Scientist: A lone tryptophan marks this site on acylphosphatase, where a helix lies beside a stretch of strand. The target sequence is: MAQRSVHIIVTGRVQGVGYRWFVTQKAADYKITGWVRNLPDQNIEIVAHGTKPDMEVFIDWVKIGPTRARVLSVSVSDFVTESIPDSFSVR

The starting nanobody is: EVQLVESGGGTVQPGGSLRLSCEVSGTGFTISAGGWDRQAPGKQRELVATITNRGSTKYADSVKGRFAISRDKDKNTVYLEMNNLKPEDTAVYYCDVIIKYANKDTYDRSWGQGTQVTVSS

Backbone model:
């Protein structure tokens, strides 16, 4: 299965609404490794690694977010890396 | 940029049905997720339903089992079928789509102007 690594910025009402917990649950569901963190500008940053099919489903859930979130915009950028972590964490 | 045109609102008795439509037009875009929000008088806007490009759906608890969201990719149209309507469903309903423009690197959310649904008792 082809591997994919992405850098994601999520904009909107996305902090303080359970967003990072939501992302960790979806990462576990779809075998995504990497991390999620709050940014100082109130956005969310995600670095994610996984197979191409799993990544597509994971990104769909990132665009929706948990019930309390209001996602306005999602930026997804692919990148190449030699270092792929074996877990998904909150930073 | 896209244009969103909602239709299908109106007045209905409790227990009745309505079907909302949201036609999205423009050039150089795809709909990544379709959806509907609503805002009742004196209340905050709330998400009613969402459907992704792959057909995954999410509903507010208050409408589960009564409302169904669907889309027609060929017509760039998102539908909300509302059944067994109750007075508490009275609100302005807004088309709520996530758009990917061919010339942008982001998925952007856009809302329509809204259509009134009134359930009179």
């Amino acid at each position: 299965m082809a591997q994919r690594s992405v850098h994601i910025i999520v904009t909107g009402r996305v902090q303080g609404v359970g967003y990072r917990w939501f992302v960790t649950q979806k990462a576990a569901d779809y075998k995504i490794t990497g991390w999620v963190r709050n940014l100082p500008d109130q956005n969310i940053e995600i670095v994610a690694h996984g197979t191409k099919p799993d990544m597509e489903v994971f990104i769909d859930w990132v665009k929706i977010g948990p019930t309390r979130a209001r996602v306005l915009s999602v930026s997804v950028s692919d990148f190449v890396t030699e270092s792929i972590p074996d877990s998904f964490s909150v930073r | 940029e896209v244009q969103l045109v909602e239709s299908g609102g109106g007045t209905v008795q409790p227990g009745g049905s309505l079907r909302l439509s949201c036609e999205v037009s423009g050039t150089g875009f795809t709909i990544s997720a379709g959806g509907w929000d609503r805002q009742a008088p004196g209340k905050q806007r709330e998400l009613v339903a969402t459907i992704t490009n792959r057909g995954s759906t999410k509903y507010a608890d208050s409408v589960k089992g009564r409302f169904a969201i669907s889309r027609d990719k060929d017509k760039n149209t998102v539908y909300l079928e509302m059944n067994n309507l109750k007075p508490e469903d009275t609100a302005v309903y807004y088309c709520d789509v996530i758009i990917k423009y061919a010339n942008k690197d982001t998925y952007d959310r856009s809302w329509g102007q809204g259509t009134q649904v009134t359930v009179s008792s």

How should I read the designs?

Colleague: Every structure and binding effect here is computed, not measured. Numbering runs sequentially along each chain, without an antibody scheme. Each design is compared with the best so far, the working design, and only improvements carry forward.

Scientist: Hypothetically, would Y107W make binding worse or better?

Colleague: Worse, by prediction. In CDR3, Y107 rests against target K63, V74 and V76, and shares a backbone hydrogen bond with V74. Tryptophan may be too bulky there, but the variant has no reliable pose to show it.

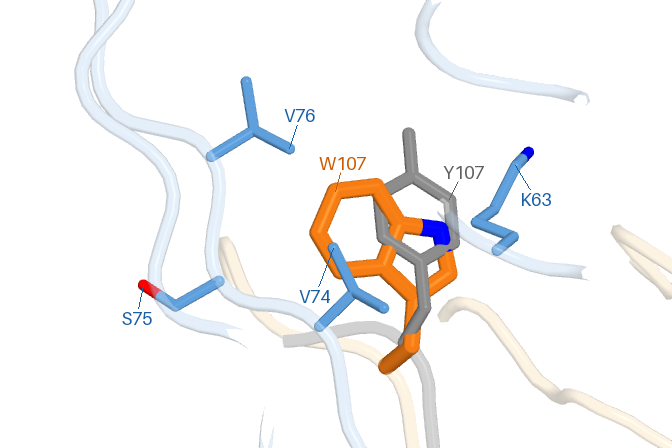
Y107W overlaid on the earlier pose, with the old side chain gray, the new orange, and target K63, V74, S75 and V76 blue. Here and below, any dashes link polar atoms that lie close in one sampled model; the text follows the consensus of the predictions, so the two can differ.

Scientist: Would R109Y bind better or worse than the working design?

Colleague: Predicted worse. R109, also in CDR3, hydrogen-bonds to the backbone of target V71 and meets L72 through both packing and a backbone bond. The variant's placement is uncertain; a rigid ring probably cannot copy arginine's flexible reach.

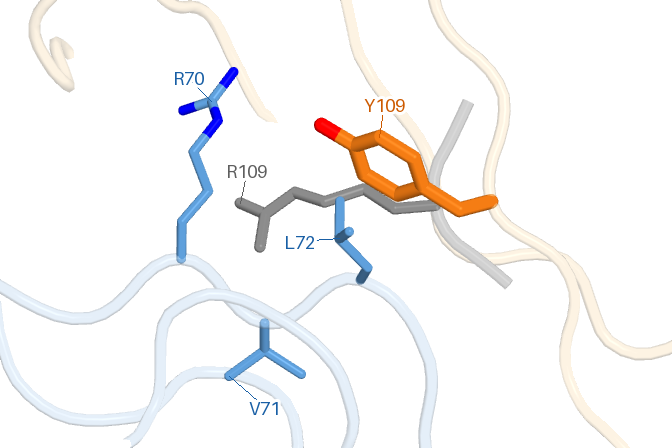
R109Y overlaid on the earlier pose, beside target R70, V71 and L72.

Scientist: Is R109P harmful or helpful to the complex?

Colleague: Harmful, as modelled. No dependable pose emerges, but proline lacks a backbone NH and restricts the chain, which could spoil the pairing with target L72.

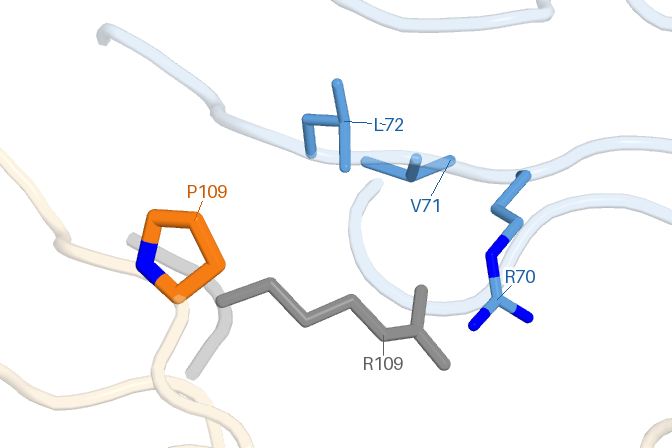
R109P overlaid on the earlier pose, beside target R70, V71 and L72.

Scientist: Is T106Y predicted to be the better binder?

Colleague: No, predicted worse. T106 in CDR3 lies against target S75. A compact, branched threonine may suit this extended segment better than a large ring, though tyrosine's contacts remain unresolved.

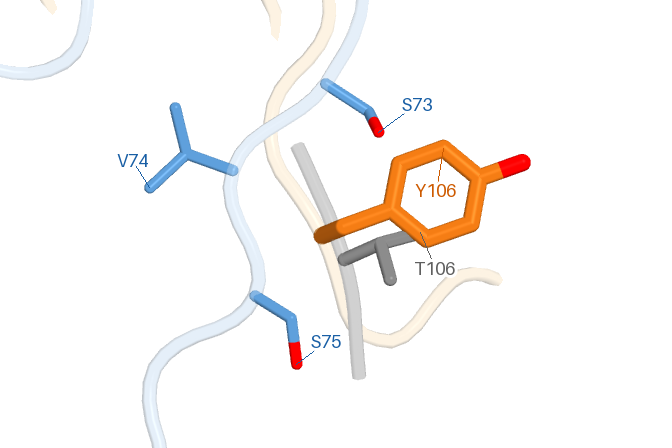
T106Y with target S73, V74 and S75.

Scientist: How does R54V+R109F affect the favourability of binding?

Colleague: It is predicted to fall. R54 in CDR2 packs against target E56 and forms a salt bridge that valine cannot make. Phenylalanine's side chain likewise cannot hydrogen-bond to target V71. The pose is uncertain, and neither swap can be blamed alone.

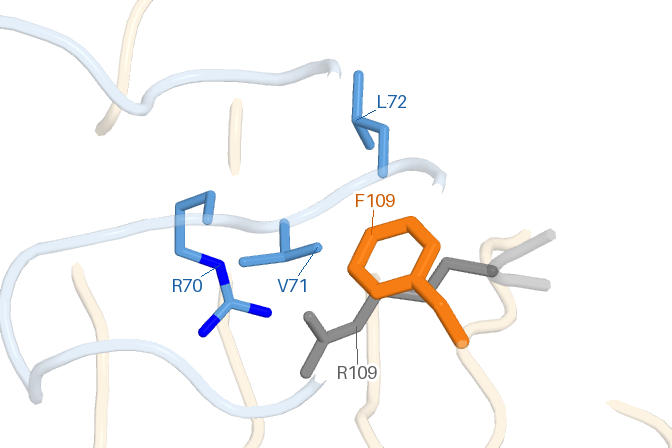
R109F with target R70, V71 and L72.

Scientist: Which way does binding move with R109S?

Colleague: Downward, in the prediction. Serine can hydrogen-bond, but is probably too short to reach target V71 or cover L72 as arginine does. No trustworthy pose confirms that.

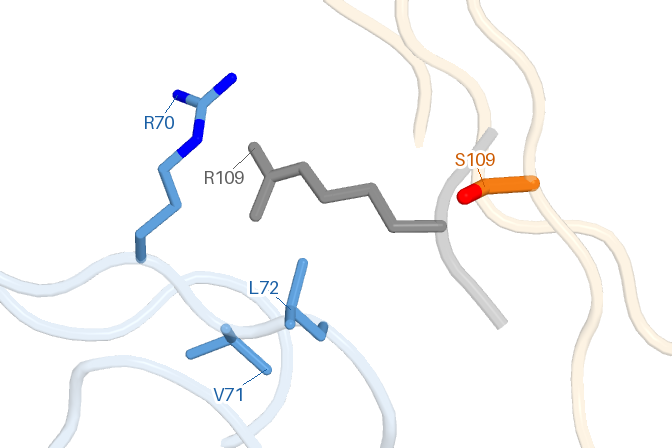
R109S overlaid on the earlier pose, beside target R70, V71 and L72.

Scientist: Would D105N make binding worse or better?

Colleague: Predicted better, so it enters the working design. D105 in CDR3 only grazes target V74, S75 and V76. N105 makes a backbone-to-backbone hydrogen bond with V76 and also bonds to S77. Removing the charge while keeping the size may let the loop settle further along the target strand.

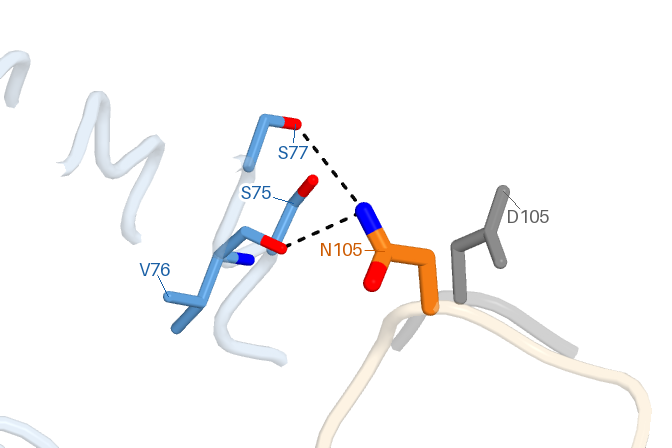
D105N with target S75, V76 and S77.

Scientist: Would R109K bind better or worse than this working design?

Colleague: Worse, as computed, with no clear pose. Lysine keeps the positive charge, so charge alone seems insufficient. Arginine's broad, flat tip, with several hydrogen-bond donors, may better suit the backbone of target V71.

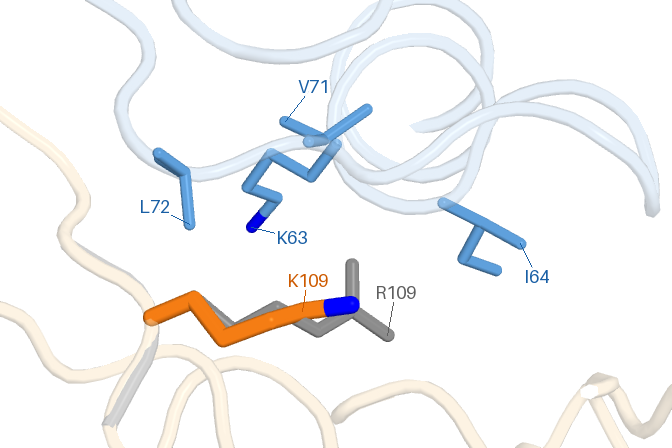
R109K with target K63, I64, V71 and L72.

Scientist: With N105 in the binder, is Y107W harmful or helpful?

Colleague: Very harmful, by prediction. Here Y107 packs against target K63 and V76 while pairing with the V74 backbone. The variant cannot be placed reliably; the larger ring may fit poorly between helix and strand.

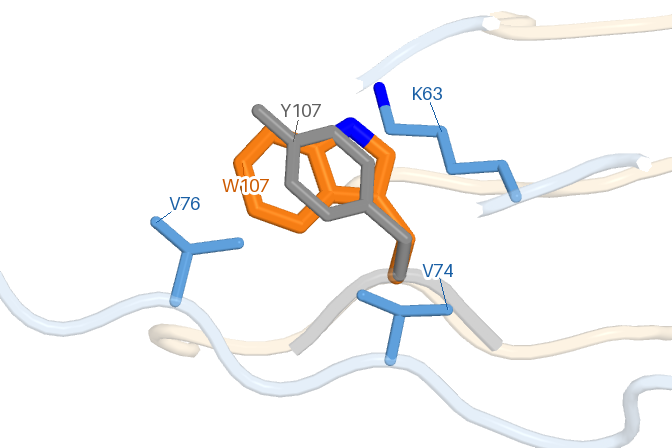
Y107W with target K63, V74 and V76.

Scientist: Is S32K+R109L predicted to be the better binder?

Colleague: No, predicted far worse. S32 in CDR1 hydrogen-bonds to target K63, so lysine could bring like charges together. Leucine lacks arginine's donors for target V71. Either or both could matter, and the pose is unresolved.

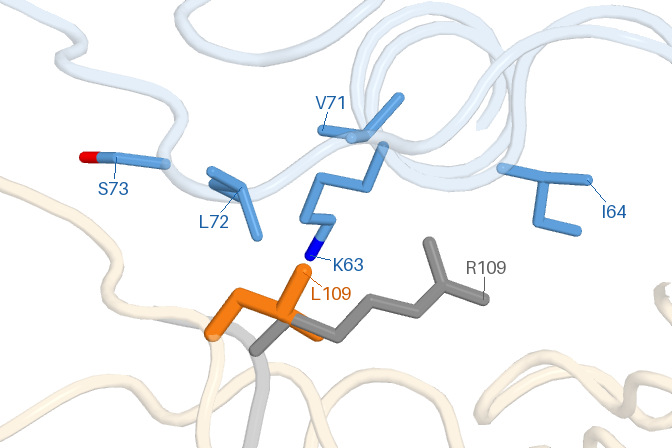
R109L with target K63, I64, V71, L72 and S73.

Scientist: What does R54S+T106A do to the favourability of binding?

Colleague: It is expected to drop. Binder R54 now forms salt bridges with target E56 and D60, while T106 rests on target V74 and S75. Shrinking both plausibly sacrifices charge pairing and packing, but their shares are unknown, as are the new contacts.

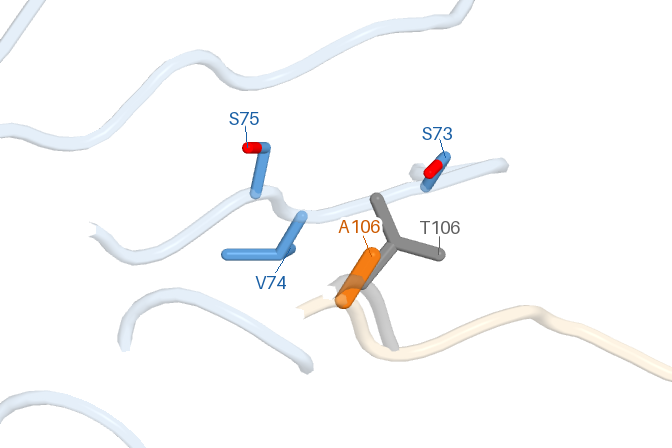
T106A with target S73, V74 and S75.

Scientist: In which direction does R109I move binding?

Colleague: Sharply downward in the model, with no settled pose. Isoleucine could in principle pack against target L72, but its side chain cannot bond to V71. Hydrophobic bulk appears to be no substitute for arginine.

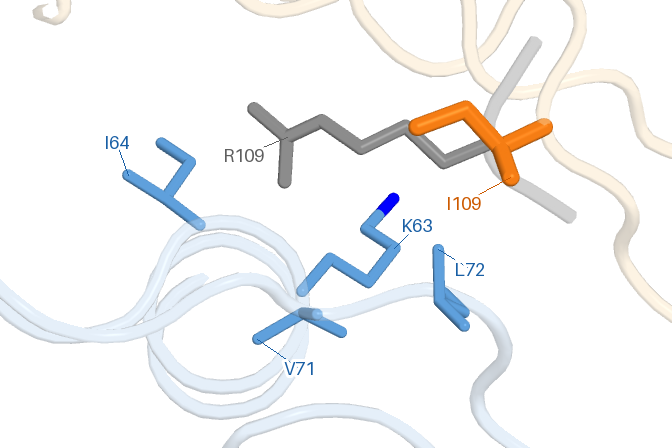
R109I overlaid on the earlier pose, beside target K63, I64, V71 and L72.

Scientist: Hypothetically, would Y107D make binding worse or better?

Colleague: Predicted worse. Aspartate might attract target K63, but it gives up the ring that covers K63 and V76. Its placement is uncertain, though together with tryptophan it suggests that tyrosine's size and shape matter.

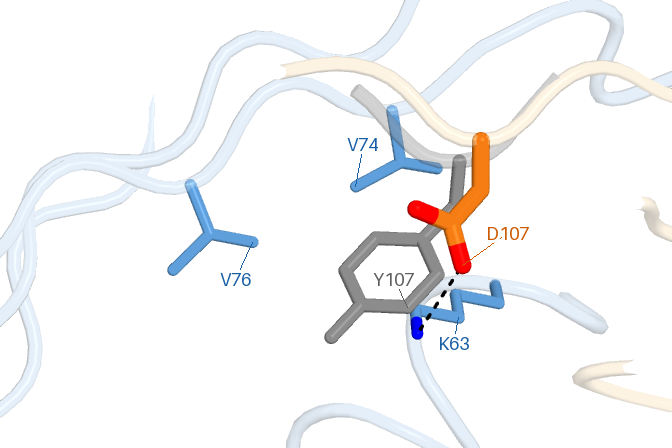
Y107D with target K63, V74 and V76.

Scientist: Would S56I bind better or worse than the working design?

Colleague: Far better, by prediction, and it is kept. S56 in CDR2 has no consistent contact, whereas I56 packs against D60 and the tryptophan, W61, on the target helix. Binder T52 also gains a hydrogen bond to D60, and binder K58 gains packing on target I64 and a hydrogen bond to T67. The nonpolar side chain seems to seat the whole loop.

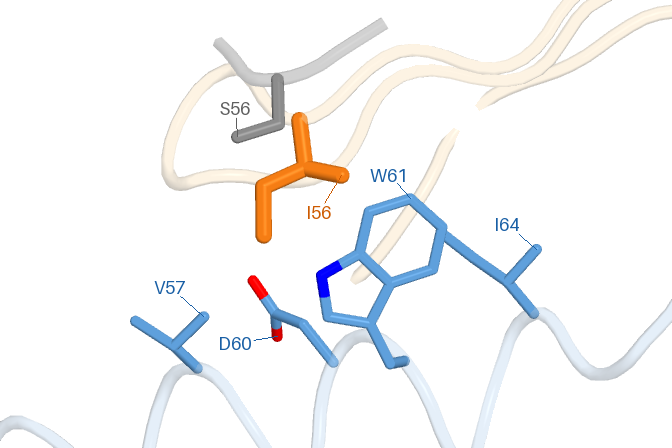
S56I with target V57, D60, W61 and I64.

Scientist: Is I56N harmful or helpful?

Colleague: Strongly harmful, as modelled. N56 merely brushes target V57 and W61. Binder T52 loses its bond to target D60, and K58 its packing on target I64. Asparagine is roughly isoleucine's size but polar, like serine, suggesting that this position needs nonpolar surface.

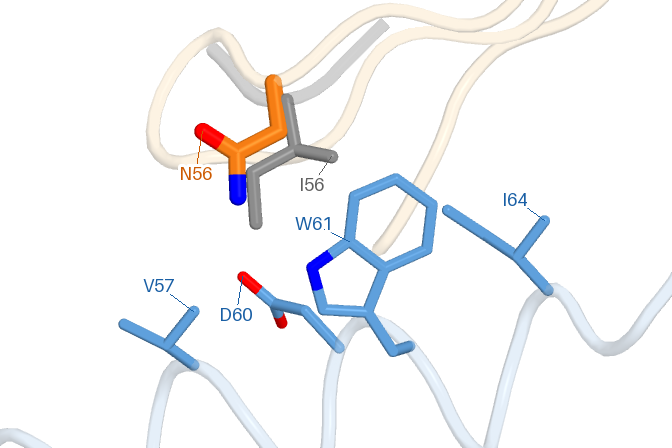
I56N with target V57, D60, W61 and I64.

Scientist: Is S32A predicted to be the better binder?

Colleague: No, predicted worse. The hydrogen bond to target K63 disappears, and alanine hardly reaches that lysine. Since only a hydroxyl is removed, that bond probably explains the difference.

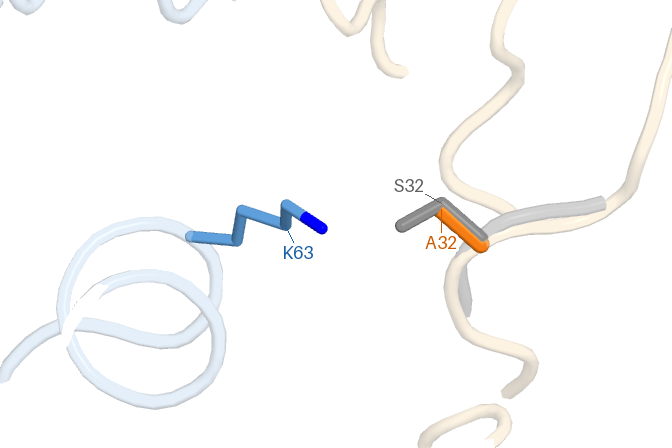
S32A with target K63.

Scientist: How is the favourability of binding affected by T50I+K58G?

Colleague: It goes down in the prediction. In CDR2, I50 packs against target I64 as threonine does, but G58 gives up lysine's contacts with target I64, G65 and T67. Binder D37 also loses its salt bridge to target R70, and R109 trades the backbone of target V71 for that of I64. Losing lysine looks the likelier cause, though neither swap is isolated.

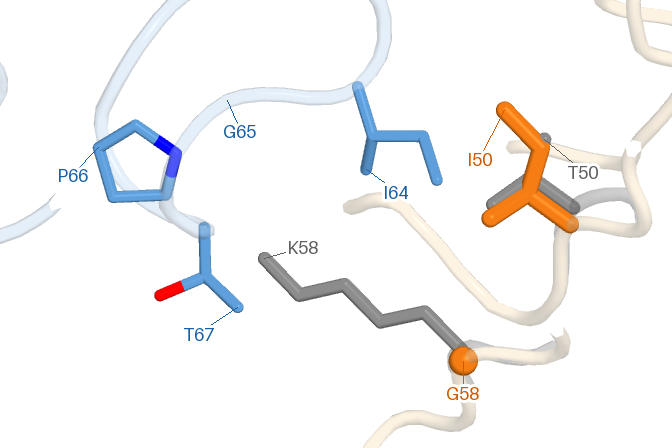
T50I+K58G with target I64, G65, P66 and T67.

Scientist: Which way does binding move with A33L+A102P?

Colleague: Upward, as computed, and both swaps are kept. Neither alanine holds a steady contact. L33 in CDR1 now packs against target K63 and I64, while P102 in CDR3 still has no lasting partner. Around target R70, binder D96 gains a salt bridge, R109 brings a like charge close, and W111 loses its packing. Leucine may fill a gap and proline may stiffen the loop, but the credit belongs to the pair.

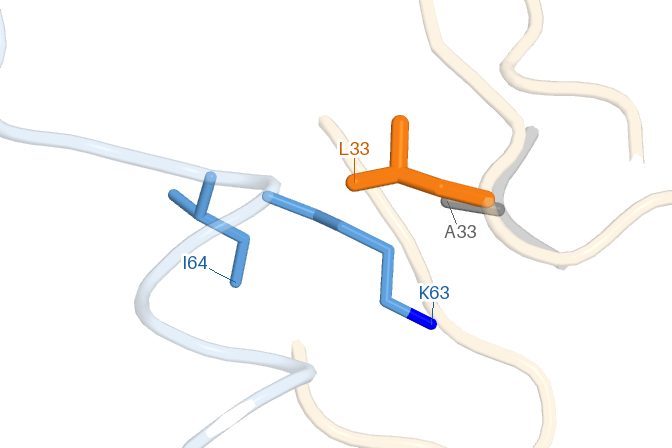
A33L with target K63 and I64.

Scientist: On this background, would Y107W make binding worse or better?

Colleague: Predicted far worse. W107 retains the packing on target K63 and V76 and the backbone bond with V74, but no longer packs against V74. That suggests a poorer fit, though the contacts hardly explain so large a drop.

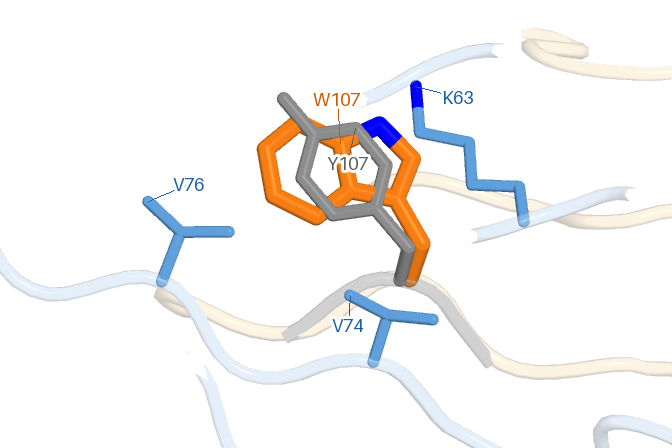
Y107W with target K63, V74 and V76.

Scientist: Which design is best overall?

Colleague: The one carrying A33L+S56I+A102P+D105N, predicted to bind far better than the start, with a confidently modelled interface. Its sequence is: EVQLVESGGGTVQPGGSLRLSCEVSGTGFTISLGGWDRQAPGKQRELVATITNRGITKYADSVKGRFAISRDKDKNTVYLEMNNLKPEDTAVYYCDVIIKYPNKNTYDRSWGQGTQVTVSS

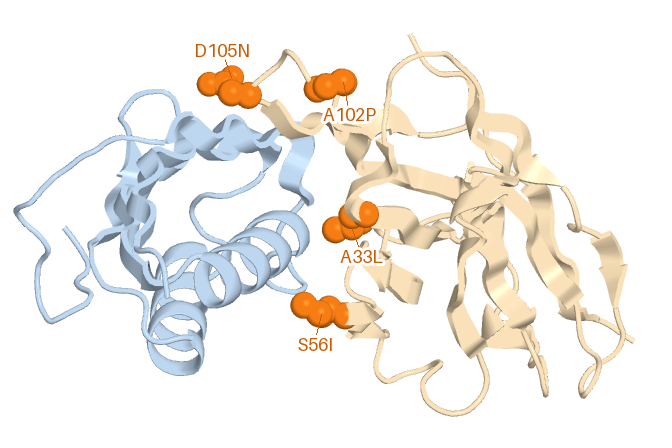
The final complex, with the target pale blue, the binder pale orange, and side chains that differ from the start as orange spheres.

Scientist: What does this target want from a binder?

Colleague: Along the target strand, the predictions favour CDR3 backbone pairing: binder N105, Y107 and R109 with target V76, V74 and L72, respectively. They prefer a neutral amide to an acid at 105, compact threonine at 106, tyrosine at 107, and arginine over every replacement tried at 109.

On the target helix, they favour a nonpolar side chain at binder position 56 against D60 and W61, and a small hydroxyl at 32 for K63. Binder L33 covering target K63 and I64, R54 facing the acidic E56 and D60, and K58 reaching the adjoining target loop also look useful, though that evidence comes from paired swaps.

The predictions argue against polar residues at binder position 56, a large ring at 106, tryptophan or aspartate at 107, and relying on charge or hydrophobicity alone at 109.